Mutating a helical minibinder against an MpsC domain

An arginine on a loop stood out in a site otherwise made largely of helices rich in leucine, isoleucine and phenylalanine. The site belonged to a Na+-translocating membrane potential-generating system MpsC domain-containing protein from unclassified Bacillota. No binding was measured, and every structure and effect described here was predicted.

Target sequence: MMRTKGQIEAEISQAILKFEKEHIGRGPEEIRAFVVADMIVVRERGVLTPAEIHLAATSDGKELIKQFRACLVQNSRMLLTSMIREITGRETVALHSDVCTSSGERVLVFCLDDDVDVLGERGKK

Starting binder sequence: SSVLSKKPPEELTVDEKRQLIREVWDAEDEVVEEEGGADEELIIPLIRFLMEYQMEYFQELQKQLAQ

Folding the sequences together gives this model.
């Protein structure tokens, strides 16, 4: 069941996008996953609404938006890590996220218990 | 509006909760479209509702998936 790095990355981004649209209720304009040894980095663009961008113009509003978006990730943590396990066979030992209110981008980082197995690459270099 | 006015959030099915969440996102979009300068008194309660309600939704969804 060995897949290329790109195949795994596409499966991850597609699964996360579908999850966000169906269960969060709103998804990013663009999503890209990168497998880097025992980490998966997911970069999303266009994650904030115009209202959220406007509210984030103040220091208090920025803090609220960051808390809101972190809360959405935290509430979905178990389902997100389950999708990663189903796709990669690896357990997630840490999940980090941050939203950049000026760019409207979000990053997710899944730190795994071992390297992702990819066809033609073992993660040993 | 429709789902919001019918019954309390804890009585909704998972599908109804998903629909309510979408309706709240739509309401947020409508406020911004009208003024551009988004009234904090209108936007902040919508964000707070989403934070609390999505937690309940995911807890229920996870229970149903785990059976």
């Amino acid at each position: 069941m060995m897949r290329t790095k790109g195949q795994i990355e596409a499966e991850i981004s597609q699964a996360i996008l579908k999850f966000e649209k169906e269960h969060i209720g709103r998804g990013p304009e663009e999503i890209r996953a990168f497998v880097v040894a025992d980490m998966i980095v997911v970069r999303e663009r266009g994650v904030l609404t115009p209202a959220e961008i406007h509210l984030a113009a103040t220091s208090d509003g920025k803090e609220l938006i960051k808390q809101f978006r972190a809360c959405l990730v935290q509430n979905s943590r178990m389902l997100l890590t389950s999708m990663i396990r189903e796709i990669t066979g690896r357990e997630t030992v840490a999940l980090h996220s941050d939203v950049c209110t000026s760019s409207g981008e979000r990053v997710l980082v899944f730190c795994l218990d071992d390297d992702v197995d990819v066809l033609g690459e073992r993660g040993k270099k | 509006s429709s789902v919001l006015s019918k019954k309390p959030p804890e009585e909704l099915t998972v599908d109804e909760k998903r629909q309510l969440i979408r309706e709240v996102w739509d309401a947020e979009d409508e406020v911004v479209e009208e003024e551009g300068g988004a009234d904090e008194e209108l936007i902040i309660p919508l964000i707070r509702f989403l934070m609390e309600y999505q937690m309940e939704y995911f807890q229920e969804l996870q229970k149903q998936l785990a059976q």

The 67-residue starting binder could not be placed reliably on the target. It served as the first reference, meaning the best design so far, from which each variant was made and against which it was judged.

With Asp29 to Thr, Phe58 to Tyr and Gln62 to Tyr in place, the binder was predicted to underperform the reference. The first mutation lay in helix 1 and the others in helix 2. Neither design had a dependable binding mode, so contacts could not explain the decline. The mutations were dropped.

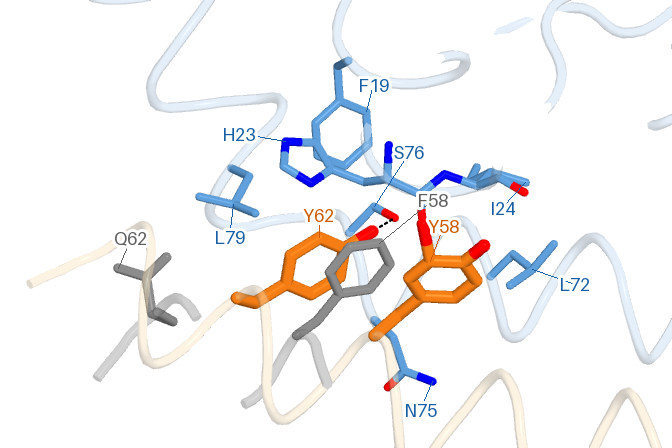
Binder Phe58 to Tyr and Gln62 to Tyr near target Phe19, His23 and Leu79, with old side chains gray, new ones orange and target residues blue. Here and below, any dashes link polar atoms that lie close in one sampled model; the text counts only contacts that most of the models share.

For Gln54 to Phe, in helix 2, the model expected binding to rise sharply. The binder now took up a defined position, with the new ring against target Ile24 and Leu72. An aromatic group probably suited these hydrophobic side chains far better than a polar amide did. This variant became the reference.

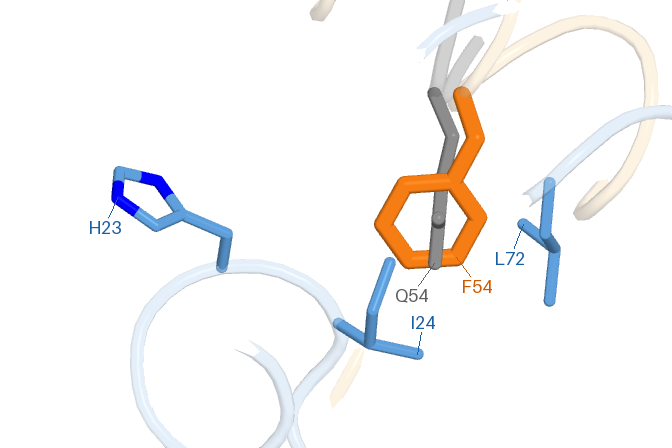
Binder Gln54 to Phe with target His23, Ile24 and Leu72.

When Glu40 to Gly was tried in helix 2, predicted binding stayed put. The glutamate had rested against target Leu55, which glycine only grazed. That contact apparently mattered little, but with nothing gained, Glu40 stayed.

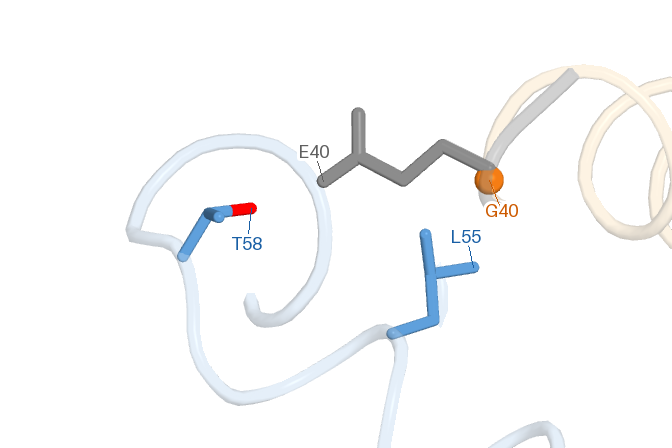
Binder Glu40 to Gly with target Leu55 and Thr58.

Ile44 to Gly, compared with the reference, was predicted to reduce affinity greatly. One turn further along helix 2, the isoleucine had lain against target Leu55 and Leu64, and without it the binder had no reliable placement. Glycine removed a hydrophobic side chain and may also have loosened the helix. Ile44 was kept.

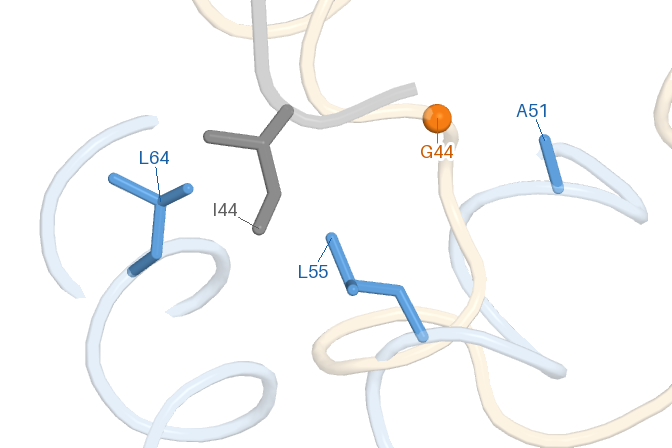
Binder Ile44 to Gly, laid onto the earlier design's pose, with target Ala51, Leu55 and Leu64.

The variant carrying Ile47 to Leu, in helix 2, had lower computed affinity than the reference. Leucine still met target Glu52, Leu64 and Phe68 but no longer reached Ile65. Elsewhere, binder Trp25 gained contact with target Gly25, while binder Glu28 drew away from target Thr49 and Glu52. Since the two isomers are the same size, the position of the branch seemed to matter. Ile47 remained.

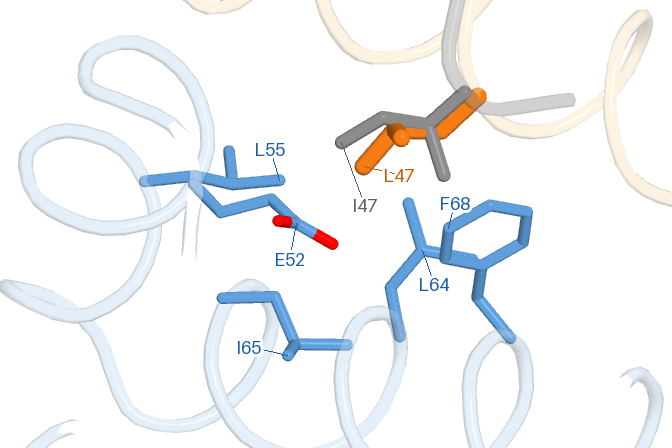
Binder Ile47 to Leu with target Glu52, Leu64, Ile65 and Phe68.

The variant combining Val32 to Leu, Phe58 to Tyr and Gln62 to Ile was expected to bind much worse. Val32, in helix 1, had touched target Pro50. Phe58 had sat among target Phe19, His23, Ile24, Asn75, Ser76 and Leu79, while Gln62 had hydrogen-bonded to the backbone of target Asn75 and leaned on Met78 and Leu79. The binding mode became uncertain. A tyrosine hydroxyl may have crowded the pocket around the ring, but no single mutation could be blamed, and all were discarded.

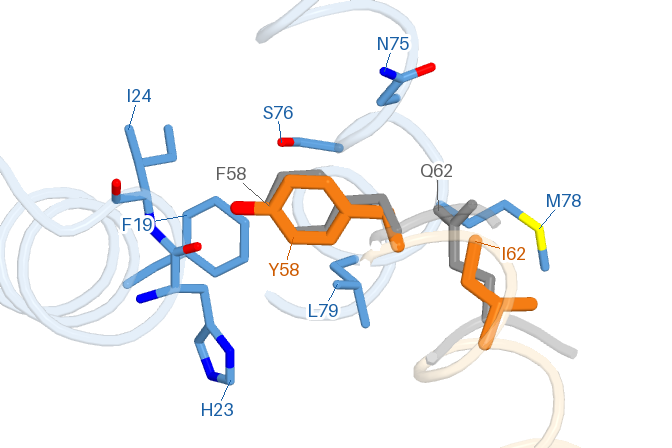
Binder Phe58 to Tyr and Gln62 to Ile with target Phe19, His23, Ile24, Asn75, Met78 and Leu79.

With Trp25 to Gln in helix 1, the binder fell far short of the reference in predicted binding. The tryptophan had hydrogen-bonded to the backbone of target Ile24 and lain against Arg26, Thr49 and Phe68. Glutamine can also donate a hydrogen bond, yet the variant found no convincing position, which suggested that the broad indole surface was important. Trp25 was retained.

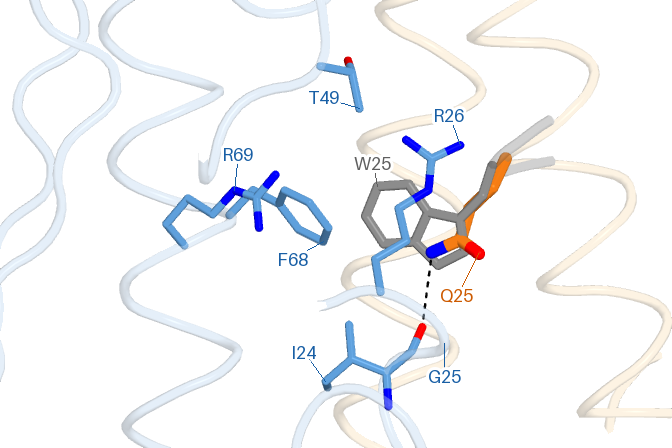
Binder Trp25 to Gln with target Ile24, Arg26, Thr49 and Phe68.

For Trp25 to Tyr, Ile44 to Trp and Phe58 to Thr together, the model expected binding to fall steeply. The variant could not be docked with any certainty. It put a smaller ring beside the target's Arg26 loop, a bulky one against target Leu55 and Leu64, and a short polar side chain in the pocket by target Phe19. Any of these could have done the damage, and none was kept.

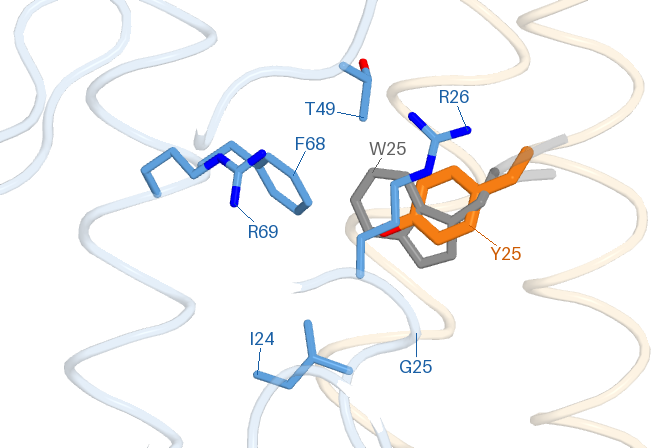
Binder Trp25 to Tyr with target Ile24, Arg26, Thr49 and Phe68.

When Val32 to Leu was tested alone, predicted binding held level. Leucine kept the contact with target Pro50 and extended to Ala51 and His54, without evident benefit. This pointed to the mutations at binder positions 58 and 62 as the likelier trouble in the earlier combination. The reference kept Val32.

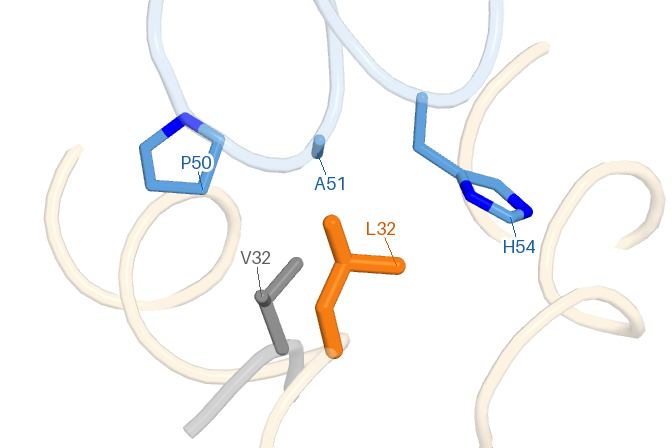
Binder Val32 to Leu with target Pro50, Ala51 and His54.

Glu28 to Met, Arg48 to Lys and Gln59 to Lys were together predicted to enhance affinity. Glu28, in helix 1, had hydrogen-bonded to target Thr49 and touched Ala51, but it had also sat near the negative charge of target Glu52. Methionine merely brushed Ala51. In helix 2, Arg48 had skimmed target Leu64, and neither new lysine made a lasting contact.

Meanwhile, binder Asp26 gained a salt bridge with target Arg26, binder Trp25 reached target Glu52, and binder Asp29 met target Pro50. Relief of charge repulsion was a plausible cause, though no variant isolated it. All three mutations entered the new reference.

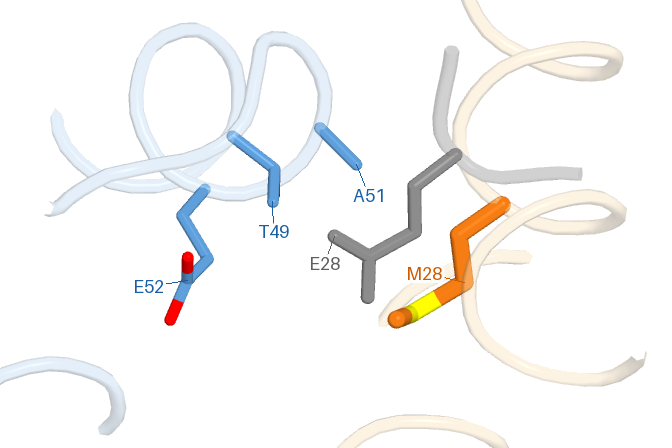
Binder Glu28 to Met with target Thr49, Ala51 and Glu52.

The variant carrying Trp25 to Asp had far lower computed affinity than the reference. Aspartate formed a salt bridge with target Arg26 but gave up the hydrogen bond to Ile24 and the contacts with Thr49, Glu52 and Phe68. Binder Asp26 and Asp29 also lost their own bridges to that arginine, and binder Gln62 lost its bond to the backbone of target Leu79. As with glutamine, a small polar group seemed unable to stand in for the indole, so Trp25 stayed.

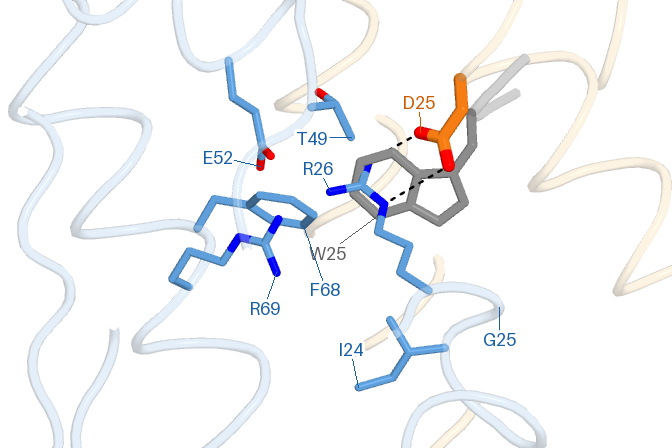
Binder Trp25 to Asp with target Ile24, Arg26, Thr49, Glu52 and Phe68.

The variant with Asp26 to Tyr, Glu40 to Asn and Ile44 to Leu was expected to bind much worse. It had no trustworthy placement. Tyrosine could not replace the salt bridge to target Arg26, and the other mutations altered the side chains covering target Leu55 and Leu64. Because position 40 had tolerated glycine, positions 26 and 44 were the likelier causes. The set was dropped.

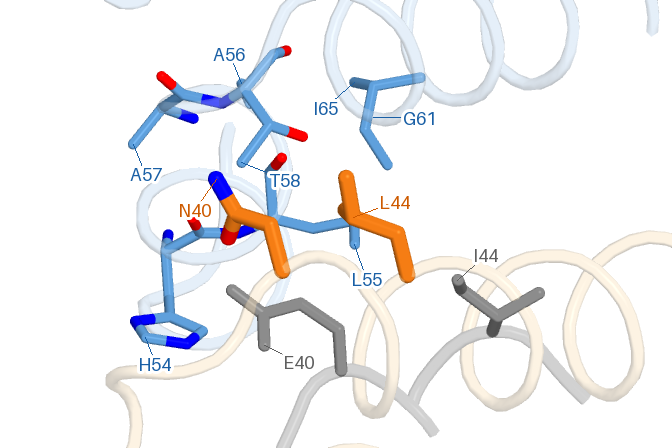
Binder Ile44 to Leu and Glu40 to Asn, laid onto the earlier design's pose, with target His54, Leu55, Thr58 and Ile65.

With Met55 to Leu in helix 2, the binder was predicted to underperform the reference. Methionine had touched target Asn75, whereas leucine met Gln67, Phe68 and Cys71 as the binder shifted. Helix 1 gained contacts with target His23, Ile24 and Leu72, but binder Trp25 lost its hydrogen bond, and binder Glu40 and Ile43 left target Leu55 and Ala51, respectively. The new contacts apparently did not make up for the old, and Met55 was kept.

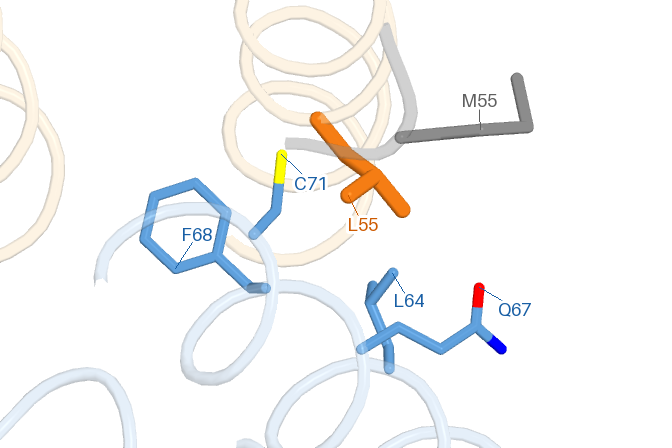
Binder Met55 to Leu, with the old binder laid onto the new pose, beside target Gln67, Phe68 and Cys71.

For Met55 to Ile, the model expected binding to fall a long way. The binder shifted again, bringing isoleucine against target Gln67 and Phe68. Binder Trp25 gained contact with target Arg69 but again lost its hydrogen bond, while binder Asp29 left target Pro50 and binder Glu40 left target Leu55. Both branched replacements had moved the binder, suggesting that flexible, unbranched methionine fitted the reference arrangement better. It remained.

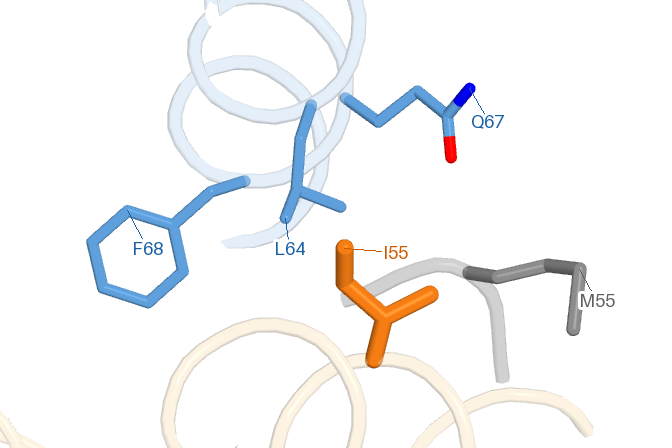
Binder Met55 to Ile, with the old binder laid onto the new pose, beside target Leu64, Gln67 and Phe68.

When Asp29 to Leu, Gly37 to Thr and Gln62 to Val were combined, predicted binding went down sharply. Asp29 had formed a salt bridge with target Arg26, and the backbone of Gly37, in the binder's loop, had hydrogen-bonded to target His54. Gln62 had bonded to the backbones of target Met78 and Leu79. The variant had no settled position. Lost charge, a stiffer loop or the short reach of valine could each have contributed, and none of the mutations was kept.

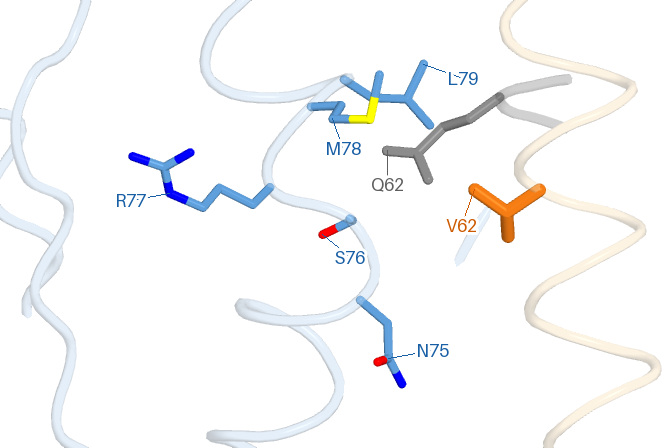
Binder Gln62 to Val, laid onto the earlier design's pose, with target Asn75, Met78 and Leu79.

Gln62 to Met, compared with the reference, was predicted to enhance affinity. Methionine gave up the backbone hydrogen bonds but stayed against target Met78 and Leu79, where a long nonpolar side chain probably fitted better than an amide. Elsewhere, binder Arg22 gained a hydrogen bond to the backbone of target Lys21 and binder Met51 reached target Cys71, while binder Leu65 left target Leu79. The mutation was carried forward.

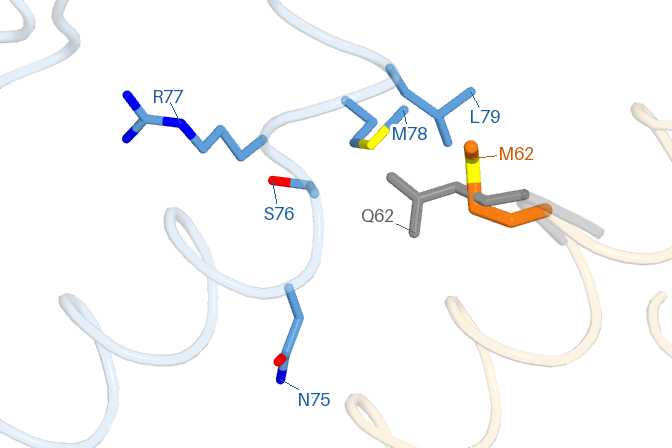
Binder Gln62 to Met with target Asn75, Met78 and Leu79.

That variant was the best overall, with a confidently modelled interface and far better predicted binding than the start. It carried Glu28 to Met, Arg48 to Lys, Gln54 to Phe, Gln59 to Lys and Gln62 to Met.

Final binder sequence: SSVLSKKPPEELTVDEKRQLIREVWDAMDEVVEEEGGADEELIIPLIKFLMEYFMEYFKELMKQLAQ

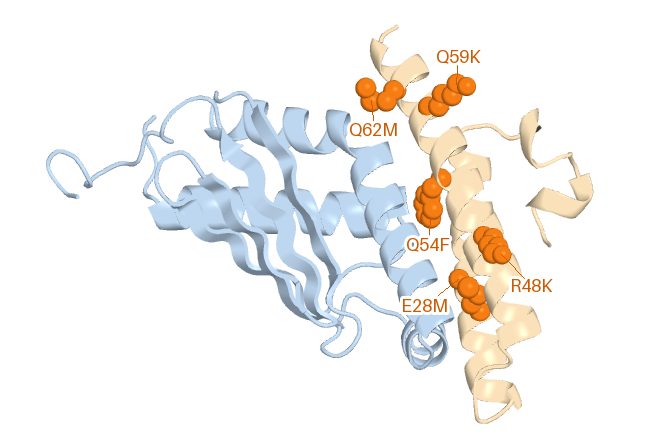
The final complex, with the target pale blue, the binder pale orange and side chains that differ from the start as orange spheres.

The predictions favored a hydrophobic face along binder helix 2. This meant isoleucines at 44 and 47 over target Leu55, Leu64 and Ile65, phenylalanine at 54 against target Ile24, Phe68 and Leu72, and methionines at 55 and 62 beside target Asn75 and Met78, respectively. Binder Phe58 filled the pocket by target Phe19, although it was never mutated alone. On helix 1, they favored tryptophan at 25, bonded to the backbone of target Ile24. The acids at 26 and 29 paired with target Arg26, and an uncharged residue at 28 appeared to suit target Glu52, though both ideas rested on combined mutations.

Binder positions 32 and 40 tolerated the single mutations tried. The predictions argued against small polar replacements for Trp25, glycine at 44, leucine at 47, a return to glutamine at 54, and branched side chains at 55.